The target was a DNA-binding response regulator of the OmpR family from Parvularcula.

Target sequence: MTTTLILLAEDNVMIGMMMQLDLQDAGYEVAGPAVTNAAALKLLAGSRPALALVDIDLKDGDSGLDLARTLKDEFDVPTLFVTGQTQEASGEALGVLTKPFQSETLLSSVEAALDYIRTGTQPAPQPGLIWF

Starting binder: DDREAFKALMESVRAKLPRLKRKKKGGGGNDEDYEEDIEELVKLIKELMDIVDKRYARRREEGEDEEEVEEEYRRERRRIRRVLREILRELLQ

All structures and binding effects described here were predicted by computation, and none was measured experimentally.

## Step 1: R89H

Arg89, on the binder's third helix, had no lasting contact with the target. Swapping it for histidine left predicted affinity about level, and the starting design remained the incumbent. His89 also found no steady partner, which probably explains the indifference.

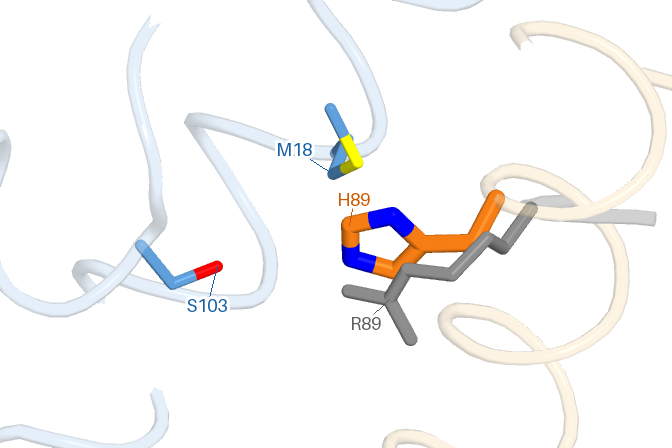
R89H near target Met18 and Ser103, with the old side chain gray, the new one orange and target residues blue. Throughout, dashed lines are the polar contacts of just the one model drawn; a bond that most other predictions lack is treated as absent in the text.

## Step 2: R78K/R81Y

On the same helix, Arg78 grazed target Asp25, while Arg81 lay against target Leu21 and formed a salt bridge with Asp25. The double swap underperformed in silico. No reliable binding geometry emerged, plausibly because tyrosine cannot supply that bridge, though the swaps were not separated.

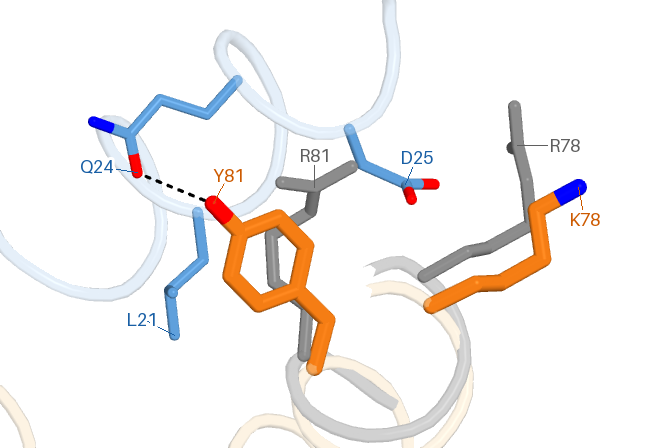
R81Y and R78K beside target Leu21, Gln24 and Asp25.

## Step 3: R78Y/L84D

Binder Arg78 and Leu84, both on helix 3, only brushed target Asp25 and Leu21, respectively. Replacing them gave a predicted loss. The variant's placement was uncertain; a carboxylate beside nonpolar target residues may have been costly, but Tyr78 could share the blame.

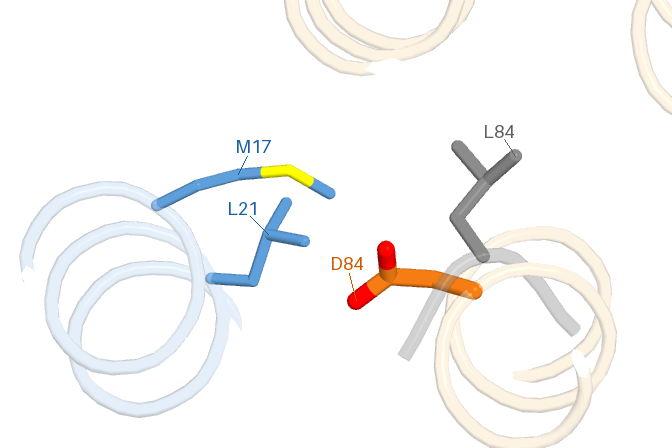
L84D with target Met17 and Leu21.

## Step 4: R81L

Leucine replaced binder Arg81, the partner of target Leu21 and Asp25. Predicted affinity decreased, and the complex could not be modelled with confidence. Leucine offers hydrocarbon surface without charge, suggesting that packing alone was insufficient here.

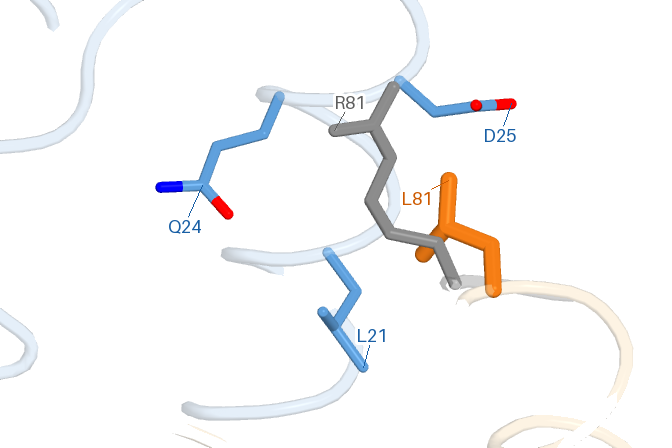
R81L laid onto the earlier design's pose, with target Leu21, Gln24 and Asp25.

## Step 5: V42L

Val42, on binder helix 2, rested against target Val13 and Met17. The leucine variant was inferior by the score. It had no dependable pose, so crowding by the longer side chain was only a possible explanation.

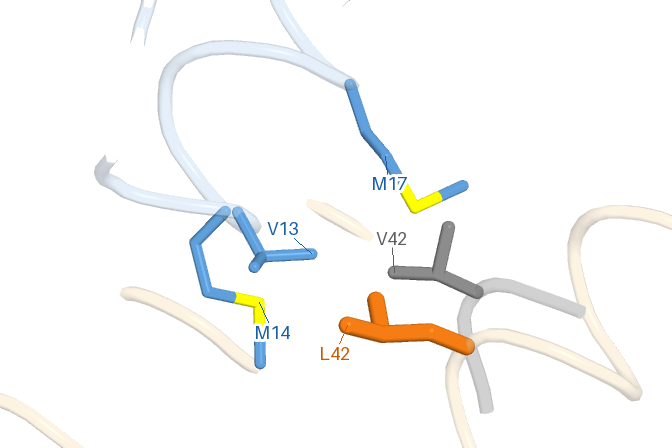
V42L beside target Val13, Met14 and Met17.

## Step 6: K46A

Lys46 of binder helix 2 lay against target Met17. Trimming it to alanine brought a predicted loss and left the binding mode unresolved. Lysine's methylene groups may have covered the methionine in a way that a methyl group could not.

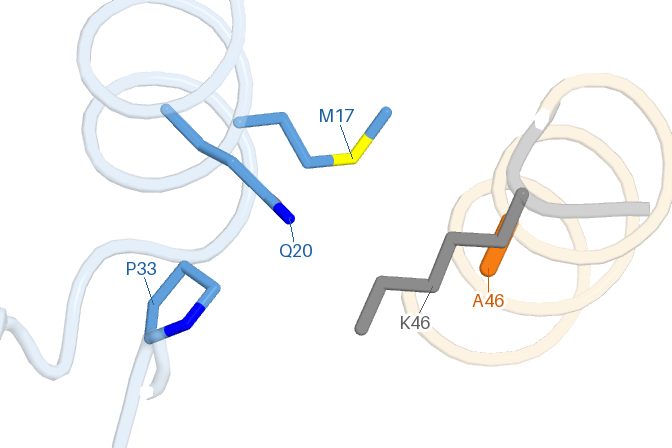
K46A with target Met17, Gln20 and Pro33.

## Step 7: R77N/L88K/L92V

Along binder helix 3, Arg77 hydrogen-bonded to target Gln24, Leu88 touched target Met14 and Met18, and Leu92 had no steady partner. The triple swap underperformed in silico and yielded no trustworthy arrangement. Placing a charge against the methionines was a plausible cause, although no swap was isolated.

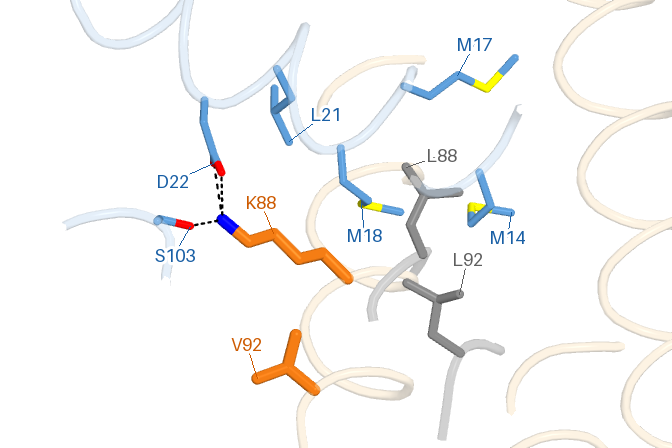
L88K and L92V with target Met14, Met17, Met18, Leu21, Asp22 and Ser103.

## Step 8: I38V/L84Q/R85A

Ile38 of binder helix 2 contacted target Met14. On helix 3, Leu84 skimmed target Leu21, and Arg85 leaned on target Met18 while pairing with Asp22. With all three replaced, predicted affinity decreased. No convincing pose remained, and reduced nonpolar surface or the missing charge could each have contributed.

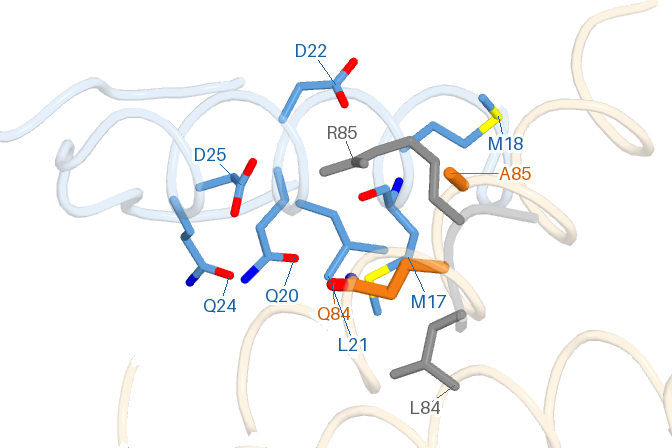
L84Q and R85A laid onto the earlier design's pose, with target residues including Met18, Leu21 and Asp22.

## Step 9: L92Q

Leu92, near the binder's C-terminus, made no consistent target contact. Glutamine produced a predicted gain, and this variant became the incumbent. Gln92 was equally unengaged, although binder Arg81 now reached target Met18. The contacts offered no direct explanation, so the effect may have been indirect.

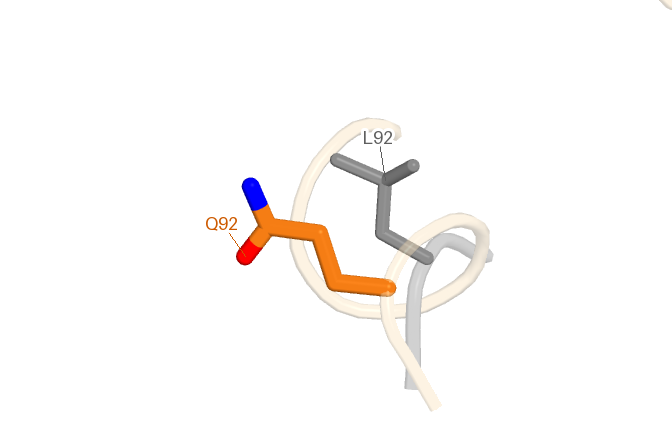
L92Q with the old binder laid onto the new pose and no target residue close enough to draw.

## Step 10: R81K

In the incumbent, Arg81 lay across target Met18 and Leu21 and formed salt bridges with Asp22 and Asp25. Lysine was superior by the score and was carried forward. It preserved these interactions, while binder Val42 lost contact with target Met17. Retaining a positive charge probably distinguished lysine from leucine and tyrosine, but the contacts did not explain its advantage over arginine.

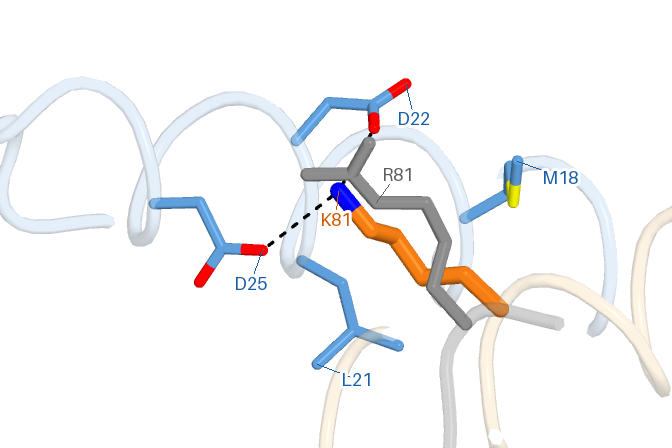
R81K among target Met18, Leu21, Asp22 and Asp25.

## Step 11: L41Y

Leu41, on binder helix 2, touched target Met14. Exchanging it for tyrosine led to a predicted loss. Tyr41 met the same methionine, leaving the reason unclear.

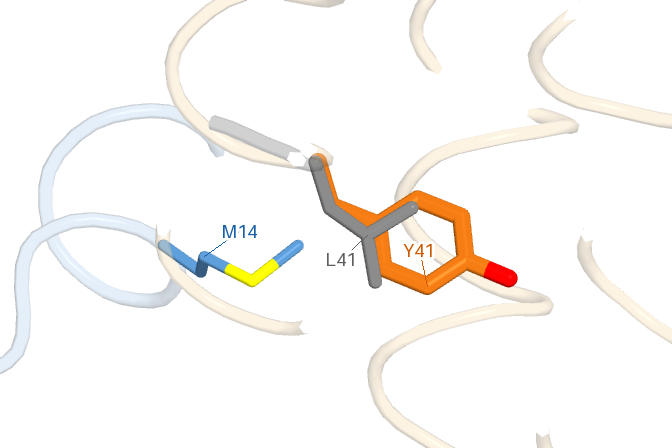
L41Y next to target Met14.

## Step 12: L84W

Binder Leu84 now sat among target Met14, Met17 and Met18. With tryptophan there, predicted affinity decreased sharply. Trp84 kept those partners and hydrogen-bonded to the Met14 backbone, and binder Lys81, Leu88 and Leu91 added packing. However, binder Leu41 and Val42 lost target Met14, and Arg77 lost its hydrogen bond to the backbone of target Leu21. The bulky indole probably disturbed the surrounding fit more than the new contacts could repay.

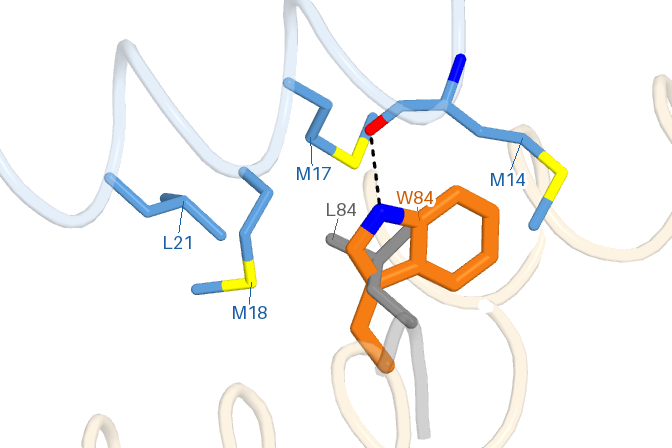
L84W amid target Met14, Met17, Met18 and Leu21.

## Step 13: L88V

Binder Leu88, in contact with target Met14 and Ile15, was shortened to valine. The variant underperformed in silico. Val88 reached only Met14, while binder Leu41 and Lys81 lost target Met14 and Met18, respectively. Valine was probably too short to fill this nonpolar patch.

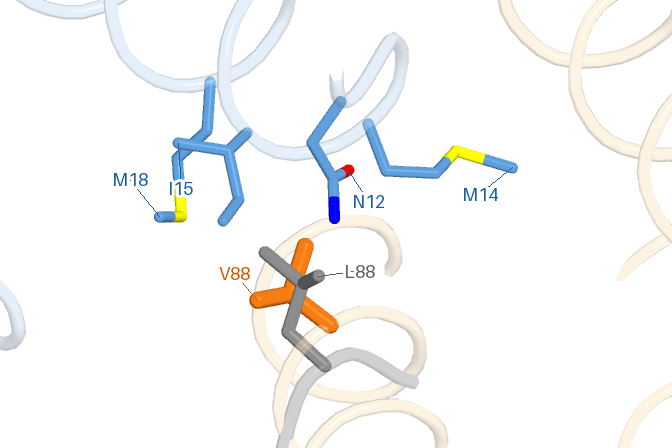
L88V with target Asn12, Met14, Ile15 and Met18.

## Step 14: R77H/L88I

Binder Arg77 touched target Leu21, hydrogen-bonded to its backbone and to Gln24, and formed a salt bridge with Asp25; Leu88 covered target Met14 and Ile15. The paired swaps outperformed the incumbent in silico, and both were kept.

His77 nestled against target Leu21, Gln24 and Asp25, hydrogen-bonding to the last, while Ile88 touched only Met14. Binder Val42, Met49 and Ile80 gained contact with target Met17, Gln20 and Leu21, respectively. The helices may have seated more closely, though neither swap could be credited alone.

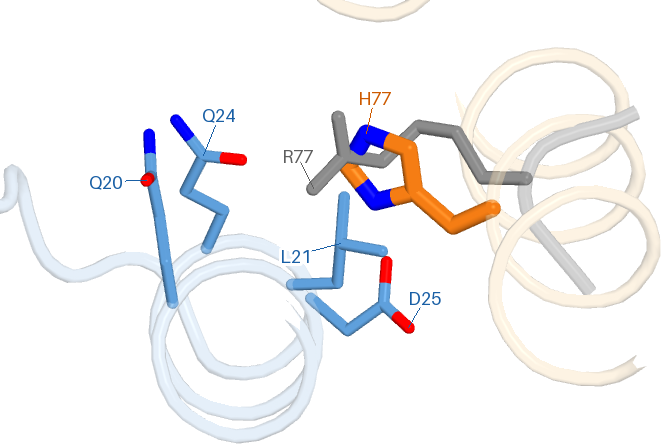
R77H beside target Gln20, Leu21, Gln24 and Asp25.

## Step 15: S12E/V42A/Y56R

Binder Val42 pressed against target Val13, Met14 and Met17, whereas Ser12 on helix 1 and Tyr56 on helix 2 had no persistent target partners. Predicted affinity increased, and all three swaps entered the incumbent.

Ala42 merely grazed valine's former neighbours. Binder Lys81 gained packing against target Asp22, and Ile88 against Met18, while Arg74 lost a hydrogen bond to the target's Asp25 backbone. A smaller residue at 42 may have eased the fit, consistent with leucine's earlier loss, but the other swaps could also have mattered.

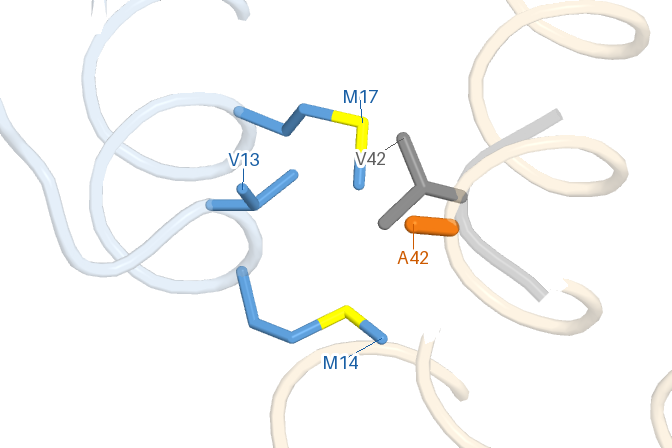
V42A with target Val13, Met14 and Met17.

## Step 16: K81V/I88K

Binder Lys81 bridged target Asp22 and Asp25 and lay along Met18 and Leu21; Ile88 contacted target Met14, Ile15 and Met18. Replacing both caused a large predicted loss.

The binder shifted, with Val81 retaining only Leu21 and Lys88 touching Met18 and pairing with Asp22. Binder Arg85 gained a bridge to target Asp25, but Met49 lost target Gln20 and Leu21, and Tyr73 lost Gln24. The new ion pairs apparently could not compensate for misplacing the charged and nonpolar side chains.

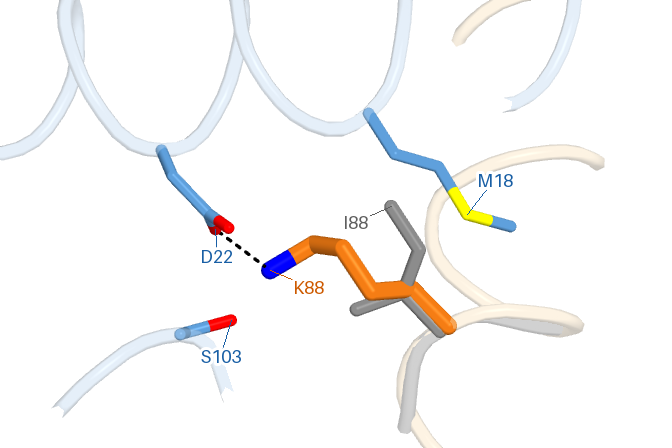
I88K with target Met18, Asp22 and Ser103, the old binder laid onto the new pose.

## Step 17: D53L/L84W

Asp53 of binder helix 2 lightly touched target Gln24, and Leu84 lay among target Met14, Met17 and Met18. The variant was far inferior by the score. Leu53 remained peripheral, and Trp84 added target Leu21. Despite further new contacts elsewhere, binder Met49 lost target Met17 and Gln20, and Tyr73 lost Gln24. Given step 12, tryptophan's bulk was the likelier cause.

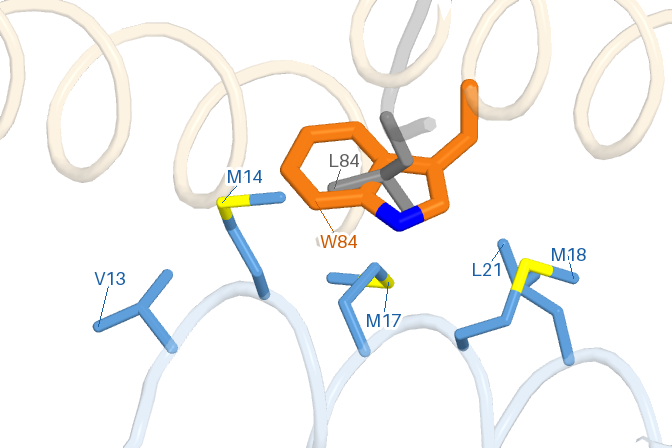
L84W with target Val13, Met14, Met17, Met18 and Leu21.

## Step 18: I45Y/I87R

Binder Ile45, on helix 2, rested on target Met17, and Ile87, on helix 3, on target Met14. Predicted affinity decreased steeply when both were swapped, and no credible complex was obtained. An aromatic ring may have crowded the methionines, or a charge may have suited them poorly; the effects were not separated.

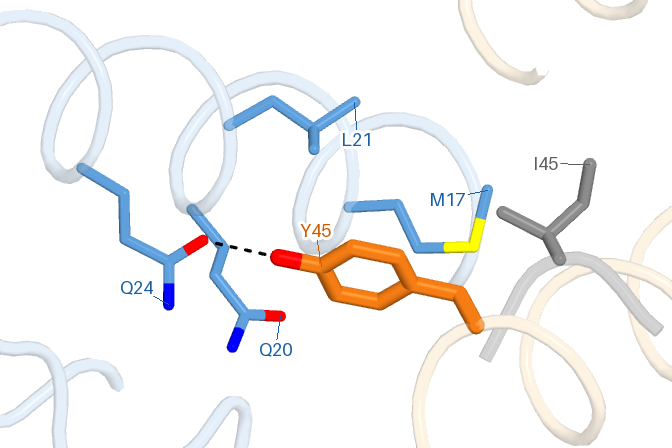
I45Y near target Met17, Gln20, Leu21 and Gln24.

## What the target wanted

The best design came from step 15 and carried S12E/V42A/Y56R/R77H/R81K/L88I/L92Q. It was far superior to the start by the score, with a confidently predicted interface.

Final binder: DDREAFKALMEEVRAKLPRLKRKKKGGGGNDEDYEEDIEELAKLIKELMDIVDKRRARRREEGEDEEEVEEEYRREHRRIKRVLREIIRELQQ

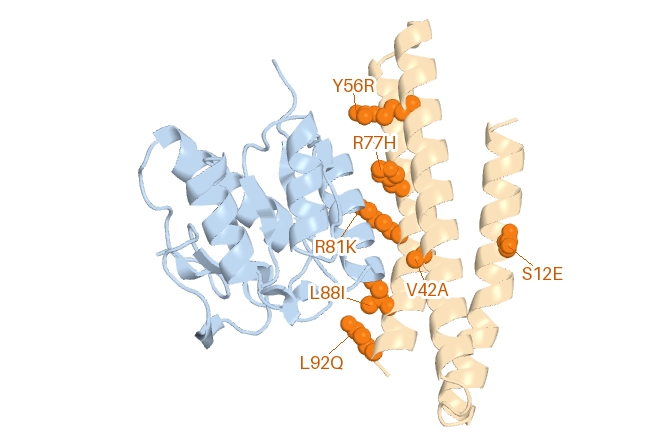
The whole final complex, with the target pale blue, the binder pale orange and side chains that differ from the start as orange spheres.

The predictions favored medium-sized aliphatic side chains over the target's methionine-rich helix. Binder Leu84 sat among Met14, Met17 and Met18, flanked by Ile45 on Met17, Ile87 on Met14, and Ile88 on Met14, Ile15 and Met18. Binder Lys46, Met49, Ile80 and Arg85 extended this cover across target Met17, Met18 and Leu21.

At the helix's polar end, they favored a positive charge at binder position 81, preferably lysine, facing target Asp22 and Asp25. Binder His77, adopted together with Ile88, joined Tyr73 and Arg74 around target Gln24 and Asp25.

The models disfavored tryptophan at binder position 84, larger residues at 41 and 42, shorter ones at 46 and 88, and removal of the charge at 81. Polar or charged residues at 84, 87 and 88 also appeared best avoided, although that evidence came only from combined swaps.